Interviewer: What surface does this nanobody cover on its target, a Rieske (2Fe-2S) protein from Actinomycetota?

Target: MTWHDAGAVSQLESEGRVVTRVAGREIGVVRGPDGELHGIRNRCPHHGGPLCFGTVRERLVGNPGRYEPSGRLVLHCPWHGWEFDLASGVCVDEPTMRAAVYAVRIEDGRVFVDA

Starting nanobody: QVQLQESGGGLVQAGGSLTLSCAVSGLTYRIILMGWFRQAPGKEREFVAAITSNGAFTYYTDSVKGRFTISRDNAKNTVFLQMNSLKPEDTAVYYCAALTVSRDENGFYRVSLTYWGQGTQVTVSS

Computed backbone of the complex, before any changes:
Amino acid sequence: MTWHDAGAVSQLESEGRVVTRVAGREIGVVRGPDGELHGIRNRCPHHGGPLCFGTVRERLVGNPGRYEPSGRLVLHCPWHGWEFDLASGVCVDEPTMRAAVYAVRIEDGRVFVDA
Amino acid sequence: QVQLQESGGGLVQAGGSLTLSCAVSGLTYRIILMGWFRQAPGKEREFVAAITSNGAFTYYTDSVKGRFTISRDNAKNTVFLQMNSLKPEDTAVYYCAALTVSRDENGFYRVSLTYWGQGTQVTVSS
């Protein structure tokens, strides 16, 4: 495993994500609301959608008409709406499905993933 | 507000080719992905192809892989869909779409999908 350049910090700040390819795998870095960084595979395990182009949200819990924040961040796949815990990569409603997660760091205005 | 205008549709024989184009105007902000959806009569709108804002990554639905190619011009104002080896099941209205991102007051990056106009009709005769 080695650190790979995933893109400019300026792109990450403006678009909320950057994507790179490592050995045929697309890996993204997704920026949370407080600036936290999450490395995650850009392939939804459901049907292969570009997961890192989904929205980050706080998972709500409860019933229709009475939803409350859960304190957990999720990444909502843009194709079929499956939600993945942003820290672990585990699908919220189908725990046998998960997207790989990766360490992230910033150096000299560039974002790196440990893949 | 991003505005998208499709062109290039038409009638073509099976096995033929068409190039669709999508002109982008009214740059409000932060297009992260552009692409195409299509809708055949009586069917749900389905994803066809997409390309990242910097052009580095492309995505295709399985039924069009190897036949369709999405690209964008150097000026970044137009996205193209080259459709080769067309089949009757490719008959549909094709819509250009963009995923845009904005950052809300709480710091969340919100992604929105945008469709424009009535699309462009592609009809593939057998």
């Amino acid at each position: 495993m080695t650190w790979h350049d995933a893109g400019a910090v300026s792109q990450l700040e403006s678009e909320g994500r950057v994507v790179t390819r490592v050995a045929g795998r697309e890996i993204g870095v997704v920026r949370g609301p407080d600036g936290e960084l999450h490395g995650i595979r850009n392939r939804c395990p459901h049907h292969g959608g570009p997961l890192c182009f989904g929205t980050v949200r706080e998972r709500l819990v409860g019933n229709p008409g009475r939803y409350e924040p859960s304190g957990r961040l999720v990444l909502h796949c843009p194709w079929h709406g499956w939600e993945f815990d942003l820290a672990s990569g585990v699908c919220v409603d189908e725990p046998t499905m998960r997207a790989a997660v990766y360490a992230v760091r910033i150096e000299d205005g560039r974002v790196f993933v440990d893949a | 507000q991003v505005q998208l205008q499709e062109s290039g549709g038409g009638l073509v024989q099976a096995g033929g080719s068409l190039t669709l184009s999508c002109a982008v105007s009214g740059l409000t902000y932060r297009i992260i992905l552009m692409g195409w959806f299509r809708q055949a009569p009586g069917k749900e709108r389905e994803f066809v192809a997409a390309i990242t804002s910097n052009g580095a990554f492309t995505y295709y639905t399985d039924s069009v892989k190897g036949r369709f190619t999405i690209s964008r011009d150097n000026a970044k104002n137009t996205v193209f869909l080259q459709m080769n080896s067309l089949k009757p099941e490719d008959t549909a209205v094709y819509y250009c779409a963009a995923l845009t991102v904005s950052r809300d007051e709480n710091g969340f990056y919100r992604v929105s999908l945008t469709y424009w106009g009535q699309g462009t009709q592609v009809t593939v005769s057998s």

Designer: A patch of strands, loops and a short helix, mixing charged residues with nonpolar ones such as the target's Phe53. All structures and outcomes here are computed, not measured. Nanobody numbering is sequential, and every swap is in the nanobody.

Interviewer: What does p.Leu33Met + p.Phe108Tyr do?

Designer: Leu33 in CDR1 touches target Phe53, while Phe108 in CDR3 lies against Pro33, Val56, Arg57, Glu58 and Leu73. The variant ranks higher and is carried forward. Met33 keeps Phe53 and Tyr108 keeps all but Glu58, so the contacts don't explain the gain.

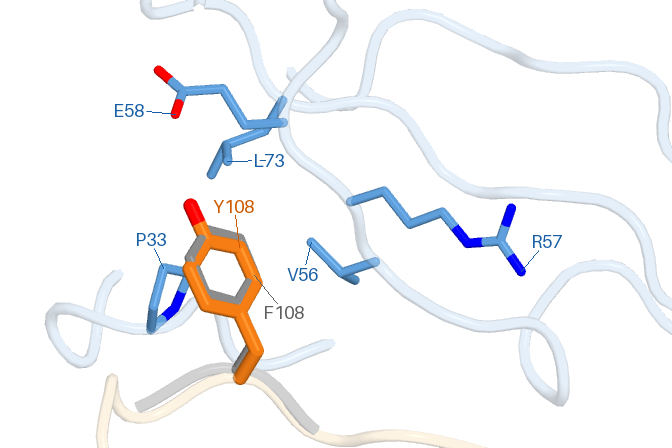
p.Phe108Tyr near Pro33, Val56, Arg57, Glu58 and Leu73, with the old side chain gray, the new orange and target residues blue. Only one of the repeated predictions is pictured each time, with dashes for its possible hydrogen bonds; the text counts only contacts that most of the models share.

Interviewer: And p.Tyr109Phe + p.Arg110Ser, both in CDR3?

Designer: Tyr109 nestles among the target's Glu13, Glu15, Gly16 and Arg31, hydrogen-bonding to Arg31 and the Glu13 backbone. Arg110 grazes Thr55. The calculation disfavors the pair. Ser110 still grazes Thr55, but Phe109 loses both bonds, so the missing hydroxyl is the likelier cause.

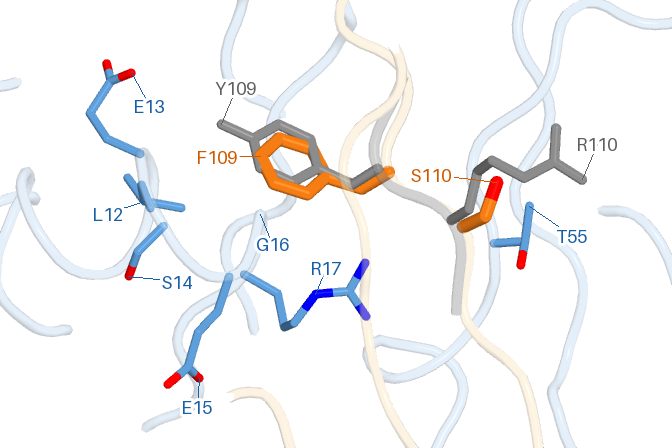
p.Tyr109Phe + p.Arg110Ser beside target residues Leu12 to Arg17 and Thr55.

Interviewer: What about p.Phe57Val + p.Tyr109Phe?

Designer: Phe57 in CDR2 covers the target's Val19, Thr20, Arg21 and Glu26, and Tyr109 has its bonds to Glu13 and Arg31. This ranks far lower. Those bonds vanish again, and valine falls short of Arg21, probably compounding the loss.

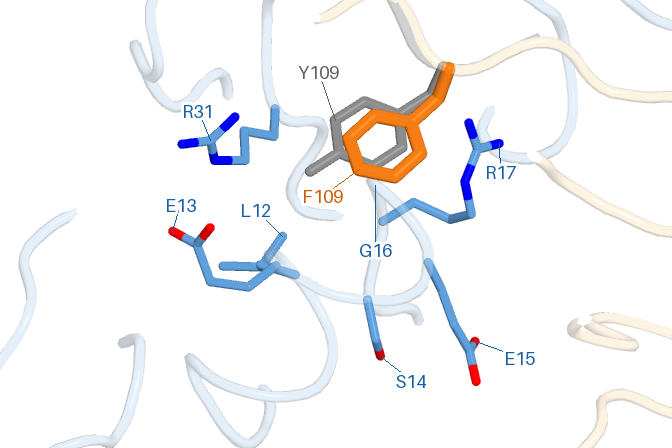
p.Tyr109Phe with target residues Leu12 to Arg17 and Arg31.

Interviewer: How does p.Phe57Gly + p.Tyr108Leu fare?

Designer: Phe57 rests on the target's Val19 strand, and Tyr108 on its Pro33, Val56, Arg57 and Leu73. The swaps are predicted to diminish binding sharply. No reliable pose emerges, plausibly because two broad rings disappear together.

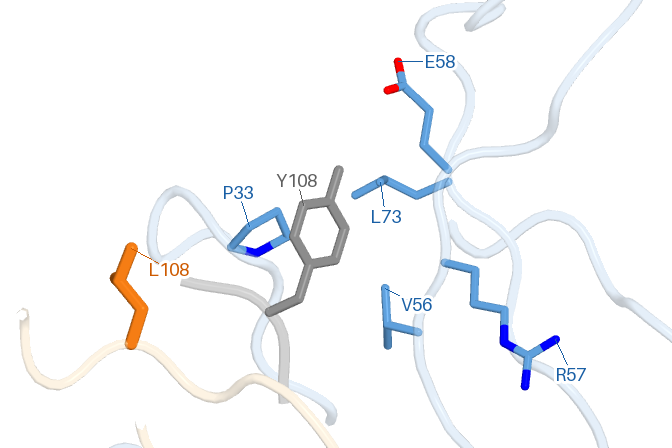
p.Tyr108Leu overlaid on the earlier pose, near target Pro33, Val56, Arg57, Glu58 and Leu73.

Interviewer: Take p.Leu99Arg + p.Tyr108His.

Designer: Leu99 in CDR3 just brushes target Phe53, and Tyr108 occupies the Pro33 patch. The calculation strongly disfavors this variant. The pose shifts: Arg99 hydrogen-bonds to Thr55 and the Phe53 backbone, while His108 only skims Glu13 and Ser14. The new bonds apparently cannot make up for leaving that patch.

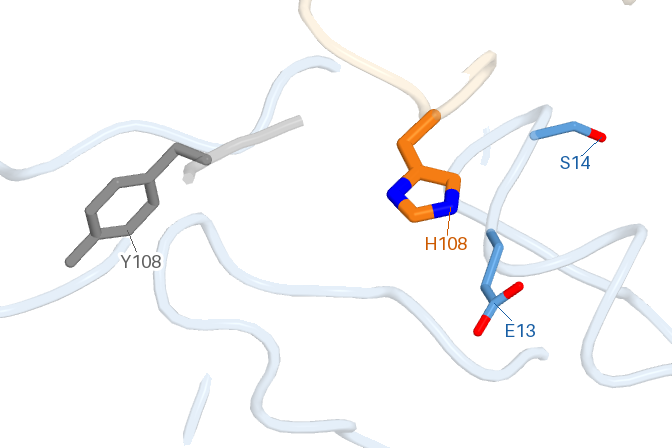
p.Tyr108His near target Glu13 and Ser14, with the old binder overlaid on the new pose.

Interviewer: What happens with p.Ile32Leu + p.Leu113Phe?

Designer: Ile32 in CDR1 touches the target's Glu15 and Phe53, while Leu113 in CDR3 has no lasting contact. The pair is predicted to boost binding, giving a new best design so far. Leu32 keeps both partners, Phe113 stays clear of the target, and Leu99 now settles against Phe53. A snugger fit there may help, though neither swap is isolated.

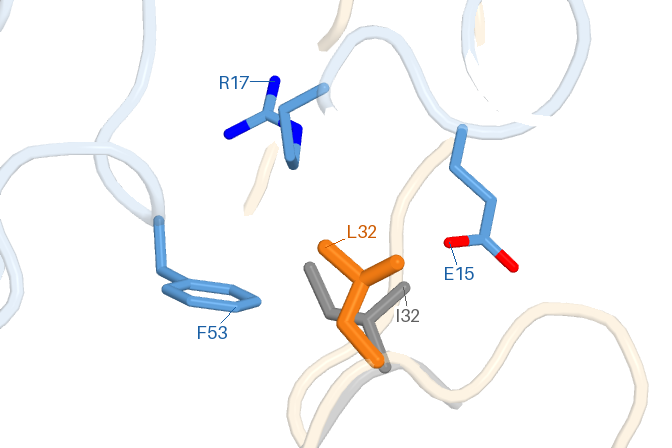
p.Ile32Leu beside target Glu15, Arg17 and Phe53.

Interviewer: And p.Tyr108Leu + p.Tyr109Thr?

Designer: These tyrosines cover the target's Pro33 patch and the site between Glu13 and Arg31. Replacing both is predicted to be very harmful. Leu108 retains only Pro33, while Thr109 touches Gly16 and hydrogen-bonds to Arg17. Both seem too small to span the original sites.

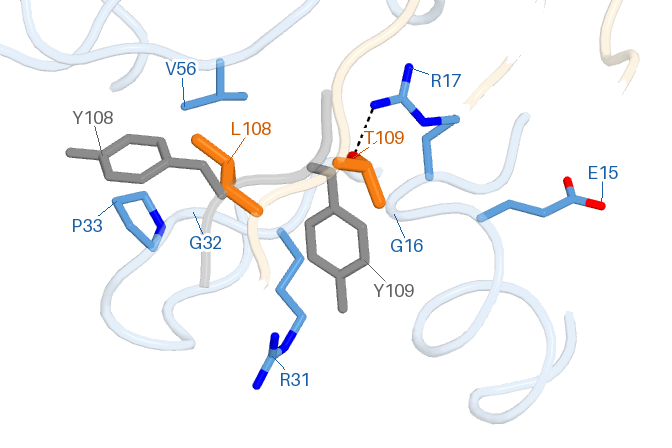
p.Tyr108Leu + p.Tyr109Thr among target Glu15, Gly16, Arg17, Arg31, Pro33 and Val56.

Interviewer: How about p.Asn106Leu + p.Tyr109Arg?

Designer: Asn106 in CDR3 hardly reaches target Pro33, and Tyr109 bridges Glu13 and Arg31. The variant ranks much lower, with no dependable pose. Losing the ring and bringing positive charge near Arg31 could both contribute.

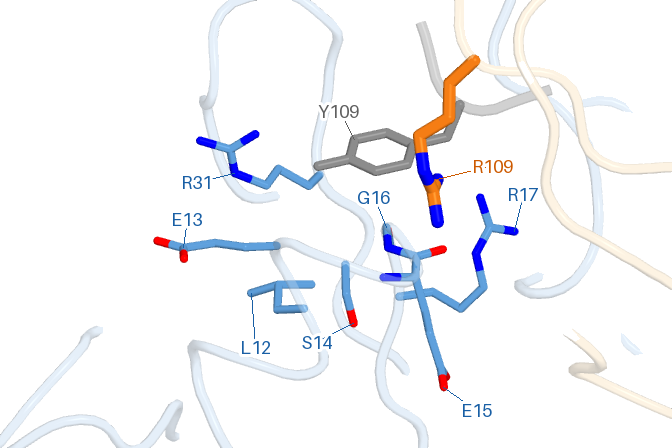
p.Tyr109Arg overlaid on the earlier pose, near target Leu12 to Arg17 and Arg31.

Interviewer: What of p.Tyr29Trp + p.Gly107Pro?

Designer: Tyr29 in CDR1 has no consistent partner, and Gly107 in CDR3 skims the target's Gly32 and Pro33. This ranks lower. Trp29 finds no partner either, while Pro107 presses against Pro33. Proline may constrain the loop awkwardly, but the contacts offer no explanation.

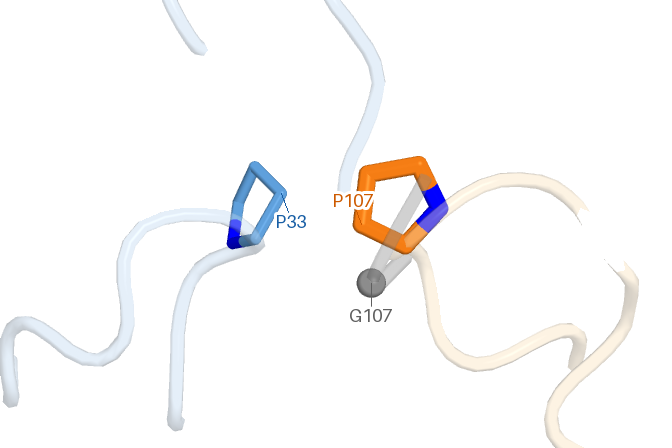
p.Gly107Pro next to target Pro33.

Interviewer: Consider p.Arg110Gly + p.Val111Thr.

Designer: Arg110 grazes target Thr55. Val111, also in CDR3, touches Gly54 and bonds to Thr55 through its own backbone. The calculation favors this pair, which becomes the best design so far. Gly110 still grazes Thr55, while Thr111 adds hydrogen bonds to Thr55 and the Phe53 backbone. Nearby, Tyr109 gains a backbone bond with Val56. Threonine's hydroxyl, on a valine-sized frame, probably suits this polar edge, though glycine may contribute.

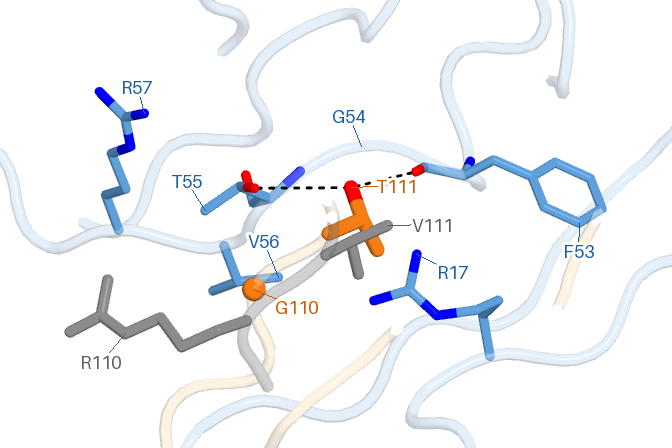
p.Arg110Gly + p.Val111Thr beside target Arg17 and Phe53 to Arg57.

Interviewer: And p.Leu32Gln + p.Tyr108Met?

Designer: Leu32 now touches the target's Glu15, Arg17 and Phe53, and Tyr108 hydrogen-bonds to Glu58 at the Pro33 patch. The swaps are predicted to be harmful. Gln32 bonds to the Glu15 backbone but loses Arg17, and Leu99 leaves Phe53. Met108 keeps its neighbors without the Glu58 bond. Poorer nonpolar packing at either site might be responsible.

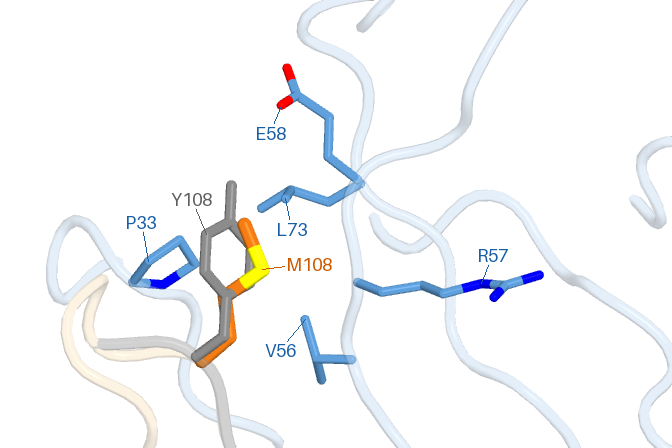
p.Tyr108Met amid target Pro33, Val56, Arg57, Glu58 and Leu73.

Interviewer: What does p.Leu32Arg + p.Gly110Arg give?

Designer: Leu32 sits against target Glu15, Arg17 and Phe53, with Gly110 just reaching Thr55. This ranks far lower. Arg32 forms a salt bridge with Glu15 and Arg110 leans on Thr55, but Leu99 again loses Phe53. Earlier designs accommodated Arg110, so I suspect the charge at position 32, near Arg17.

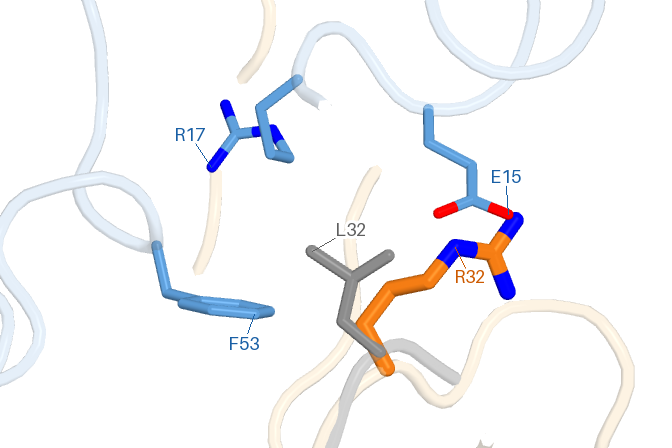
p.Leu32Arg with target Glu15, Arg17 and Phe53.

Interviewer: How about p.Arg103Trp + p.Tyr109Glu?

Designer: Arg103 in CDR3 lies near the like-charged target Arg31, to which Tyr109 hydrogen-bonds. Predicted binding is greatly diminished. Trp103 meets Ser14 and Glu15, while Glu109 forms a salt bridge with Arg17 but abandons Glu13 and Arg31. Better charge matching apparently cannot replace the tyrosine's fit.

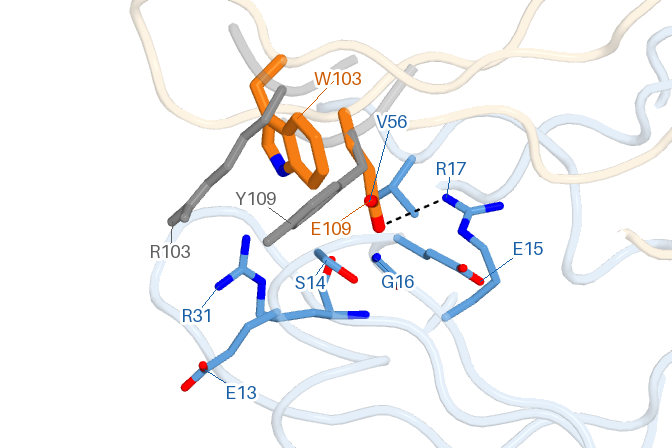
p.Arg103Trp + p.Tyr109Glu among target Glu13 to Arg17, Arg31 and Val56.

Interviewer: And p.Tyr59Asp + p.Gly107Pro?

Designer: Tyr59 in CDR2 hydrogen-bonds to the target's Glu26 and Asn42 and touches Pro50 and Trp79. Gly107 skims Gly32 and Pro33. The pair is heavily disfavored by the calculation, and the pose is uncertain. Pro107 appeared earlier with a milder loss, which suggests that a short, negative aspartate near Glu26 does much of the damage.

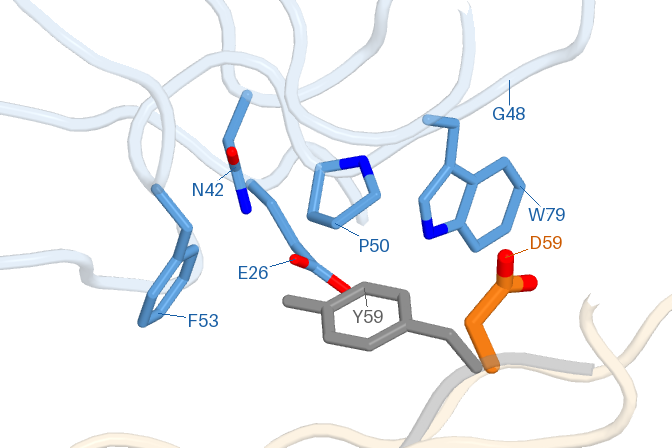
p.Tyr59Asp overlaid on the earlier pose, near target Glu26, Asn42, Pro50, Phe53 and Trp79.

Interviewer: What about p.Tyr29Asn + p.Tyr108Phe?

Designer: Tyr29 has no steady contact, while Tyr108 covers the target's Pro33 patch and bonds to Glu58. The swaps are predicted to be harmless, ranking about level, and the best design so far stays. Asn29 remains clear of the target, and Phe108 loses only the hydrogen bond, so the ring seems to matter more than its hydroxyl.

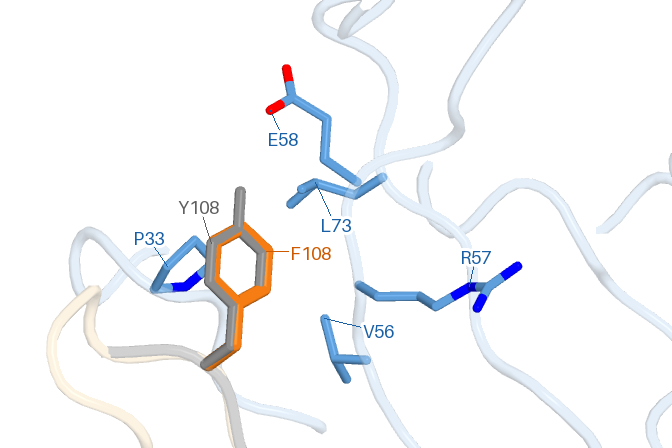
p.Tyr108Phe against target Pro33, Val56, Arg57, Glu58 and Leu73.

Interviewer: Which design is best overall?

Designer: The one carrying p.Ile32Leu + p.Leu33Met + p.Phe108Tyr + p.Arg110Gly + p.Val111Thr + p.Leu113Phe. It ranks far higher than the start, with a confidently predicted interface.

Final nanobody: QVQLQESGGGLVQAGGSLTLSCAVSGLTYRILMMGWFRQAPGKEREFVAAITSNGAFTYYTDSVKGRFTISRDNAKNTVFLQMNSLKPEDTAVYYCAALTVSRDENGYYGTSFTYWGQGTQVTVSS

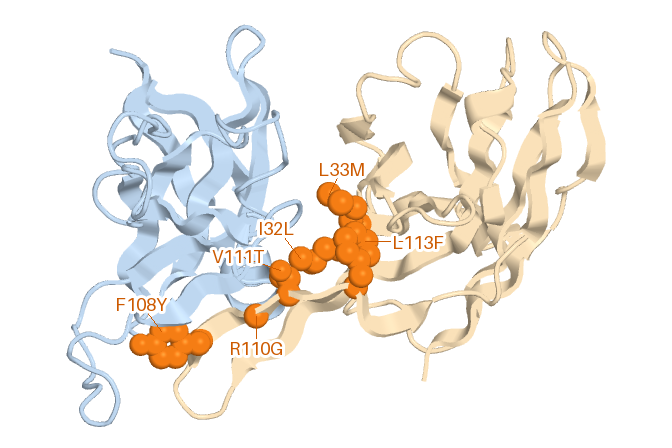
The final complex, with the target pale blue, the nanobody pale orange and side chains differing from the start as orange spheres.

Interviewer: So what does this target want from a binder?

Designer: The predictions favor aromatic side chains at four nanobody positions: Phe57 over the target's Val19 to Arg21, Tyr59 bonding to Glu26 and Asn42, tyrosine or phenylalanine at 108 on the Pro33 patch, and Tyr109 linking Glu13 with Arg31. They also favor nonpolar Leu32, Met33 and Leu99 around target Phe53, and a small hydroxyl-bearing Thr111 beside Thr55.

Since the swaps come in pairs, individual roles remain inferences. Still, the calculations argue against shrinking those rings, removing the hydroxyl at 109, putting proline at 107, or placing charges at 32, 59, 99 or 109, even where a new salt bridge forms.